A tryptophan sat in a loop near the end of the target, a DUF2007 domain-containing protein from Ectothiorhodospiraceae. It shared that loop with a phenylalanine and several charged residues, and neighboring helices made up most of the remaining site. Facing them was an 84-residue helical minibinder.

The target sequence: MEKAAGNLKRVYTVADPLIAGHIETILTERGIHCFVRNRFLTGAAGEIPPLEAWPEVWVAAEDEAVSQRLIDEVVGPPDAPVGNDWQCPDCGETIEGQFAECWRCGGRPE

The starting binder: SEVREALILINKILKAYREGKKEEFEENINKFSEVIKKIGNKELKKYAKRLIHYAIRFKEGRESEDFSMDLLKAALRMRYILQQ

A model of the two together, with the target as the first chain:
């Protein structure tokens, strides 16, 4: 067995295990094999654990670039440029450019 | 405070989604919507309406691969607004 661990890359770390878990869900839904280290880390109220104890999201090296792109799209700065608003072709609702689906009906841009 | 309660509810909403608990997801979204009415922020009211529709879609099994991503995007934006 080759050393699969040597082919892994850390693509995200965050103090909040809920966010790390949601990133894992997003990647898994896209067919990207990933796992979270320190998944169940909890801190005392008002304390931030040391960085080495934070949840981490890991992927295979071949998936690093696509994973990083997806993560940046989701957790990037709130003032980052986004695409233009779009009109849902199914219900006509105006949807902010950062969103992939119409919130009202699930319609997608053309 | 209403802000702290709203932040707690966002976490509960995300947790319920990941656990597949559709009724809990809807309940926490309804609570969130009521708290946001008390805060009175226009952008947060838009997100509360968005979440209500997400609860309907999730209960009806109409989520997709982009549903989870859009949910997290909305949650992070709401947390950002609430923490200003």
């Amino acid at each position: 067995m080759e050393k699969a661990a040597g082919n892994l890359k850390r693509v995200y770390t965050v103090a909040d295990p809920l966010i790390a878990g949601h990133i894992e869900t997003i990647l898994t839904e896209r067919g990207i094999h990933c796992f979270v280290r320190n998944r169940f880390l909890t801190g005392a109220a008002g304390e931030i654990p040391p960085l080495e104890a934070w949840p981490e999201v890991w992927v295979a090296a071949e998936d690093e670039a696509v994973s990083q792109r997806l993560i940046d799209e989701v957790v990037g700065p709130p003032d980052a440029p986004v695409g233009n608003d779009w009109q849902c072709p199914d219900c006509g609702e105006t949807i902010e450019g950062q969103f992939a689906e119409c919130w009202r009906c699930g319609g997608r841009p053309e | 405070s209403e802000v702290r309660e709203a932040l707690i509810l966002i976490n509960k909403i995300l947790k319920a989604y990941r656990e597949g608990k559709k009724e809990e997801f809807e309940e926490n979204i309804n609570k969130f919507s009521e708290v946001i009415k008390k805060i009175g922020n226009k952008e947060l009211k838009k997100y509360a309406k968005r979440l209500i529709h997400y609860a309907i879609r999730f209960k009806e099994g109409r989520e997709s691969e982009d549903f989870s991503m859009d949910l997290l995007k909305a949650a992070l934006r709401m947390r950002y607004i609430l923490q200003q």

The binder's helix 3 lay along that tryptophan, target W103. Its helix 4 ran between target F99 and the helical surface around I26 and V74, while its helix 1 met target L18 and H22.

Each variant was built on, and compared with, the best design so far, called the template. Nothing was measured in a lab: the structures and the effects on binding were all computed.

The first variant combined L14T and M69H, and was predicted to diminish binding sharply. In the template, L14 on helix 1 only grazed target I19 and H22, while M69 on helix 4 nestled against target I26, E73 and V74. Making both positions more polar may have weakened hydrophobic packing, but the variant could not be placed reliably on the target, and neither mutation could be blamed alone.

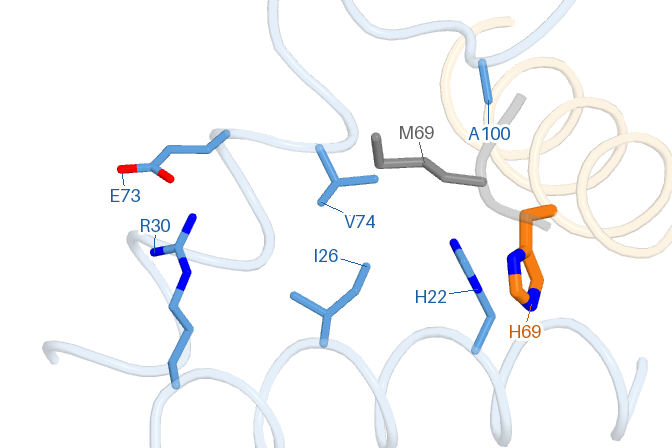
M69H near target I26, E73 and V74, with the old side chain in gray, the new one in orange and target residues in blue. Only one of the repeated predictions is pictured each time, with dashes for its possible hydrogen bonds; some don't hold up in repeat predictions, and the text doesn't count them.

K73L, on helix 4, was also predicted to diminish binding greatly. The lysine had lain against target V74 and F99, formed a salt bridge with target E73 and hydrogen-bonded to the backbone of target Q98. Leucine touched Q98 and F99 but could make neither polar bond. The site seemed to need lysine's charged tip as well as its greasy stem.

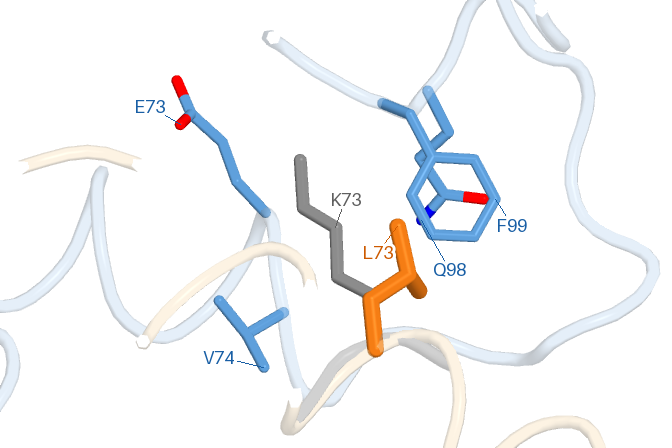
K73L among target E73, V74, Q98 and F99.

Pairing K49F with K73Y strongly diminished predicted binding. On helix 3, phenylalanine rested on target W103, as lysine had. Tyrosine at binder position 73 touched target Q98 and F99 but lost the salt bridge and backbone hydrogen bond. The resemblance to K73L made it the likelier culprit, though K49F was not tested alone.

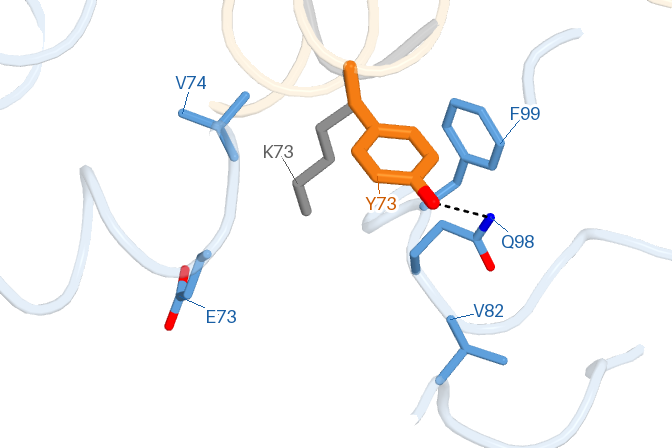
K73Y beside target E73, V74, Q98 and F99.

With Y47I and R79P, predicted binding diminished steeply. Isoleucine on helix 3 gave up the tyrosine's hydrogen bond to target E96 and its contact with F99. Proline on helix 4 traded a salt bridge with target D16 for contacts with V14 and I19, and the binder shifted on the target. The lost bonds or proline's tendency to distort helices could have been responsible.

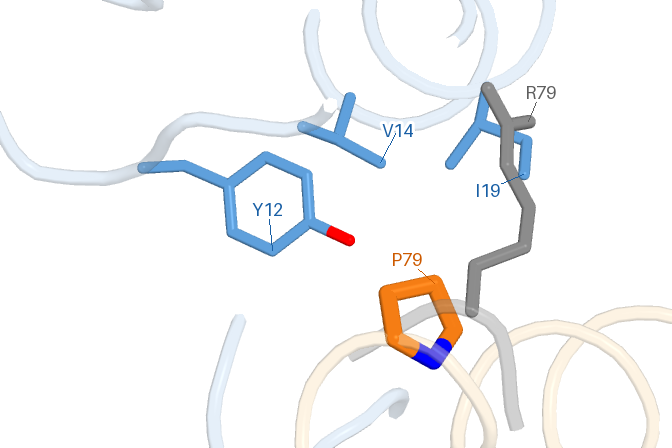
R79P near target Y12, V14 and I19, with the old binder laid onto the new pose.

S64G and E65P, in the loop before helix 4, were predicted to boost binding. Glycine used its backbone to replace the serine's hydrogen bond to target E101, and binder D66 gained a backbone bond to the same residue. Proline, like the glutamate before it, only skimmed the target. Flexible glycine beside rigid proline may have shaped the loop to present its backbone to E101. Both mutations entered the template.

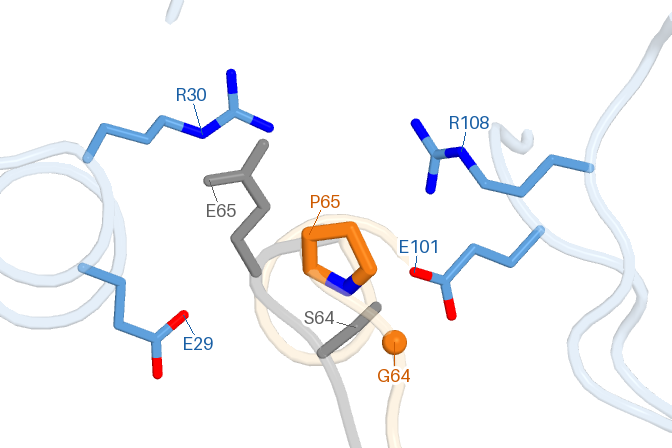
S64G and E65P beside target E29, R30, E101 and R108.

The next variant, R57F with S68K, was predicted to diminish binding. R57 on helix 3 had held target E101 in a salt bridge and hydrogen-bonded to the backbone of C102. Phenylalanine instead leaned on target W103, C105 and G106. On helix 4, lysine replaced the serine's hydrogen bonds to target H22 and E29 with a salt bridge to E29. The new contacts apparently did not repay the old.

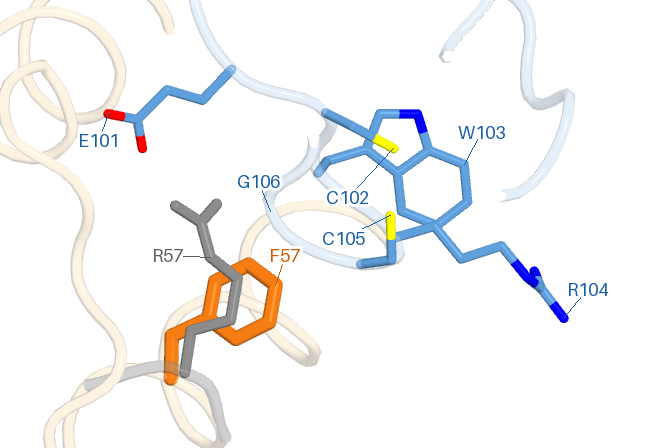
R57F against the target loop from E101 to G106.

R50E and H53D together diminished predicted binding by a wide margin. Both original helix 3 residues had rested on target W103, with R50 also pairing with target E96 and H53 touching target R104. No dependable bound structure emerged. Plausibly, two acids made poor cover for a tryptophan, and one was repelled by E96.

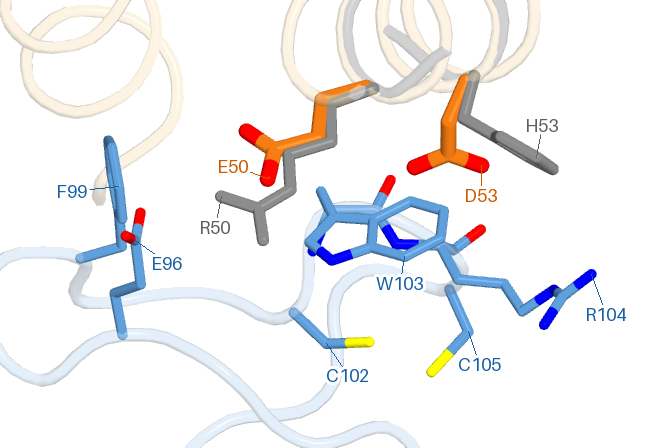
R50E and H53D near target E96, F99, W103 and R104, with the variant laid onto the earlier design's pose.

R18M, on helix 1, left predicted binding about the same. Methionine lost the arginine's salt bridge to target E24 and hydrogen bonds to G21 and T25, but stayed against G21 and H22, reached target L18 and removed a positive charge near target R39. Those changes may have canceled out, and the template kept its arginine.

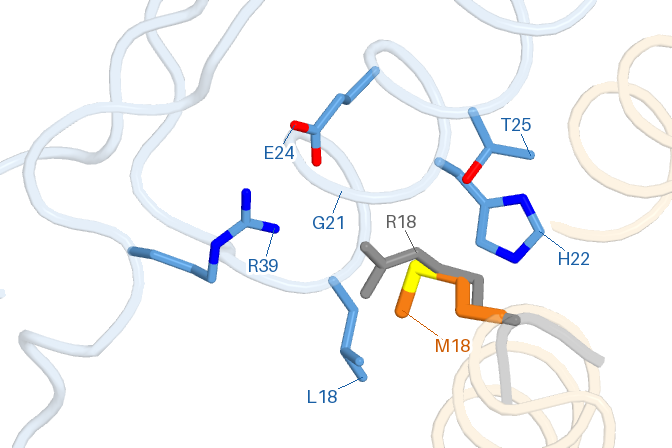
R18M among target L18, G21, H22, E24, T25 and R39.

A variant carrying K49Y and P65Y was predicted to diminish binding. Binder position 49 still touched target W103, and the loop's new tyrosine reached target I26, E29, R30 and L70. However, binder G64 and D66 lost their backbone bonds to target E101, and D66 its salt bridge to target R30. The extra packing seemed to come at the expense of the loop's arrangement.

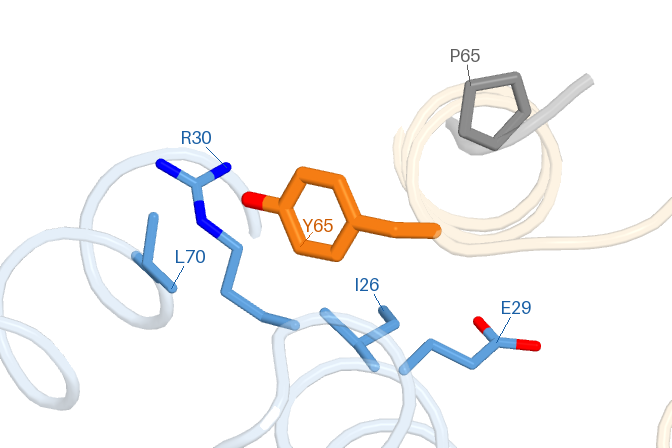
P65Y near target I26, E29, R30 and L70, with the old binder laid onto the new pose.

Predicted binding also diminished with D70F. This helix 4 aspartate had hydrogen-bonded to the backbone of target A100 and E101. Phenylalanine touched target F99 and E101 but could not replace those bonds, which were probably worth more than relief from having two acids close together.

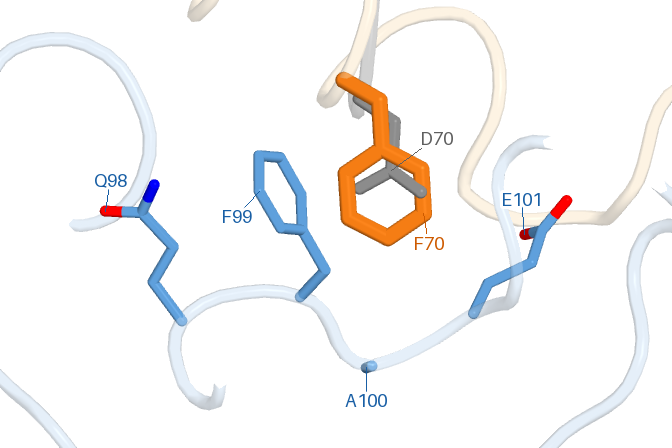
D70F beside target Q98, F99, A100 and E101.

A74L with Y80R made little difference to predicted binding. On helix 4, leucine met target F99 just as alanine had, and arginine sat more firmly against target P78 than tyrosine. Meanwhile, binder Y47 and K49 lost contacts with the target loop, perhaps offsetting any gain. Neither mutation was kept.

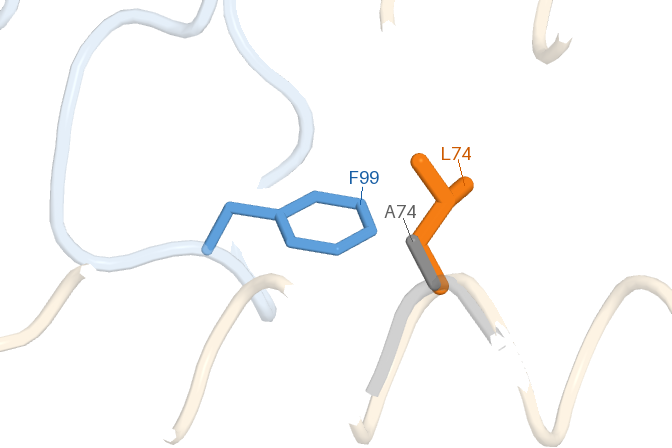
A74L next to target F99.

R77K left predicted binding essentially unchanged and was set aside. The helix 4 arginine had no consistent partner, and lysine merely brushed target P78, so there was probably little to win or lose.

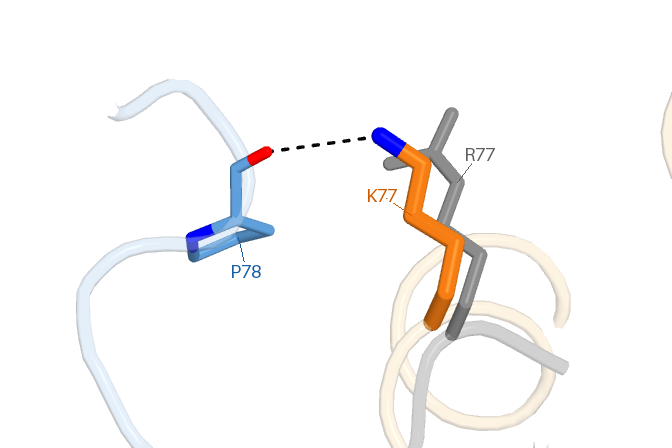
R77K near target P78.

D66L was predicted to diminish binding severely. The loop aspartate had formed salt bridges with target R30 and R108. Leucine kept the contacts with target A100 and E101, including the backbone bond, but lost both bridges, and binder G64 let go of E101. The aspartate likely served both to pair with the arginines and to steady the loop.

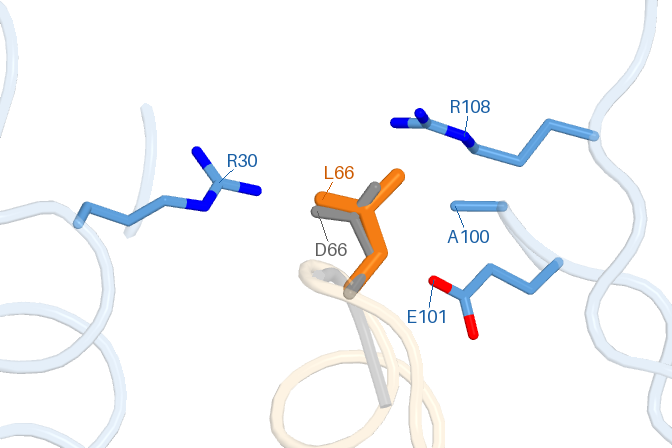
D66L among target R30, A100, E101 and R108.

R50M was predicted to boost binding. Arginine had touched target W103 and formed a salt bridge with E96. Methionine gave up the bridge and lay against both F99 and W103, suggesting that a flexible, nonpolar chain suited these aromatic rings better than a charged one. That reading also fitted the earlier variant with glutamate here. R50M joined the template.

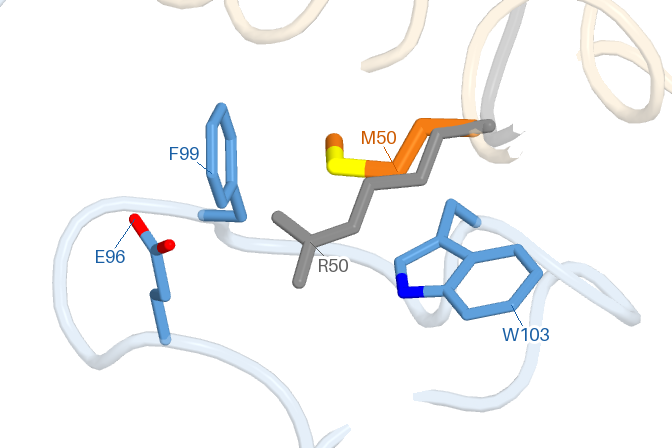
R50M beside target E96, F99 and W103.

On this template, R18M with R77D had no appreciable effect on predicted binding. Methionine again exchanged polar bonds for nonpolar contact around target L18, G21 and H22, while the aspartate found no lasting partner. The pair was not carried forward.

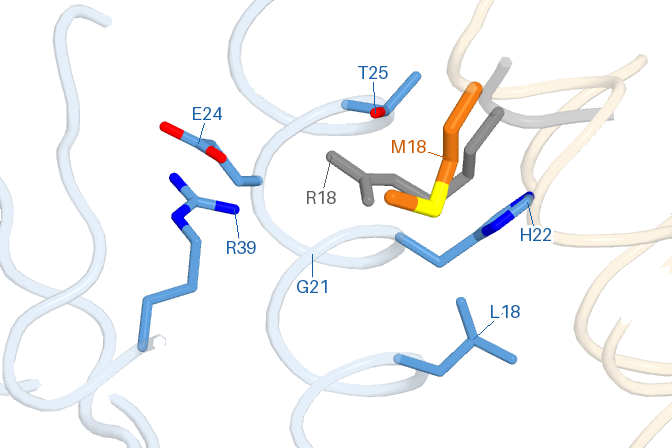
R18M near target L18, G21, H22 and E24.

R77D alone also left predicted binding about level. Where arginine had grazed target P78, aspartate hydrogen-bonded to target Q98, but binder Y47 lost its bond to target E96 and binder L76 drew away from target V74 and V75. Charge at position 77 seemed to matter little, and the template stayed as it was.

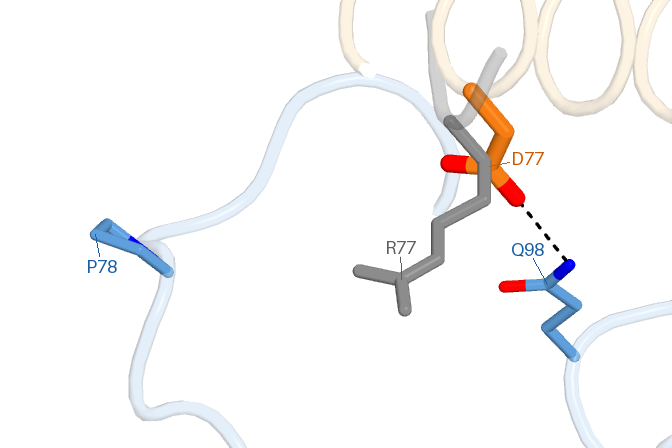
R77D beside target P78 and Q98.

D66R diminished predicted binding. It put a positive charge beside target R30 and R108, the aspartate's former partners, and binder F67 lost its backbone bond to target E101. A new salt bridge to target E73 may explain why the penalty was milder than leucine's, although the two were made on different templates.

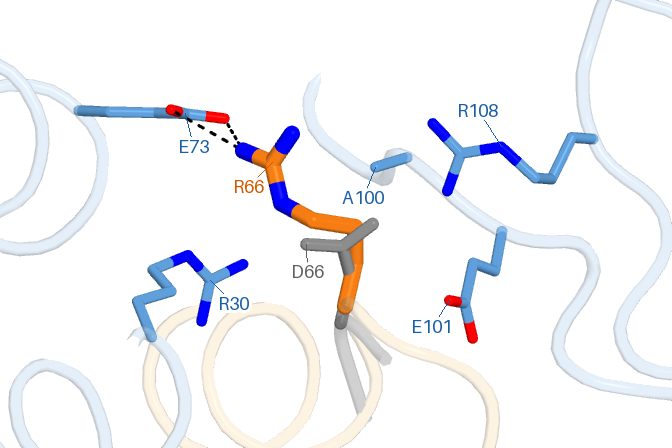
D66R among target R30, E73, E101 and R108.

Combining R77D with Y80W produced no clear change in predicted binding. The aspartate only flicked past target Q98, and tryptophan lost the tyrosine's contact with target P78. This end of helix 4 appeared to contribute little through those side chains, and neither mutation was adopted.

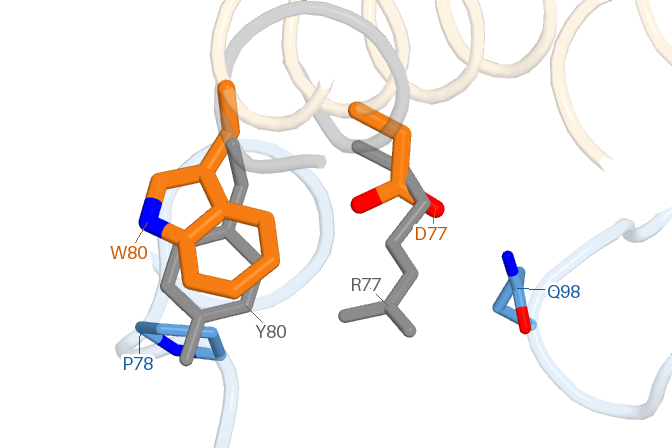
R77D and Y80W near target P78 and Q98.

D66G with M69F was predicted to diminish binding. Glycine preserved the backbone bond to target E101 but lost the salt bridges to R30 and R108, while phenylalanine touched the same target residues as methionine: I26, E73 and V74. The missing acid was a plausible cause, as in the other position 66 variants, though the bulkier ring could have contributed.

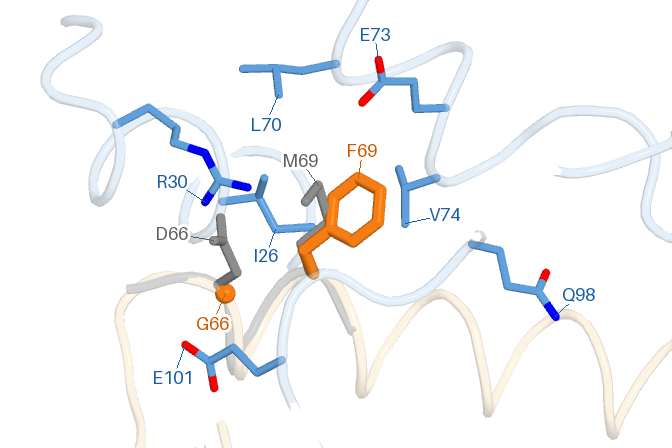
D66G and M69F near target I26, R30, E73, V74 and E101.

The best design overall carried R50M, S64G and E65P. Together they were predicted to boost binding greatly over the starting binder, and the interface was modeled with confidence.

Its sequence: SEVREALILINKILKAYREGKKEEFEENINKFSEVIKKIGNKELKKYAKMLIHYAIRFKEGREGPDFSMDLLKAALRMRYILQQ

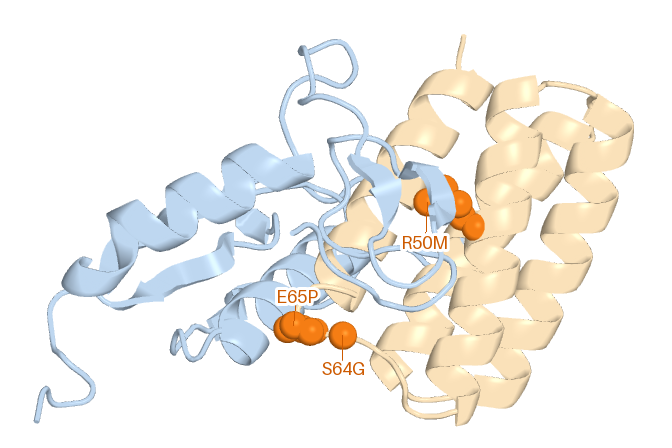
The whole final complex, with the target in pale blue, the binder in pale orange and the side chains changed by R50M, S64G and E65P as orange spheres.

For this target, the predictions favored nonpolar cover for the aromatic rings and well-placed polar groups around them. At binder position 50, that meant methionine against target F99 and W103. The clearest polar requirements were aspartate at binder position 66 for target R30 and R108, aspartate at 70 for the backbone of target A100 and E101, and lysine at 73 for target E73 and Q98. Glycine and proline at binder positions 64 and 65 were favored as a pair, with the loop's backbone bonding to target E101.

Evidence for keeping binder Y47, H53, R57, M69 and R79 was weaker, since each changed only alongside another residue. Binder positions 18, 74, 77 and 80 tolerated the substitutions tried. Above all, the predictions argued against trading the charged anchors at 66, 70 and 73 for hydrophobic bulk. More tentatively, they disfavored acids facing target W103, a proline within helix 4 and a large ring at binder position 65.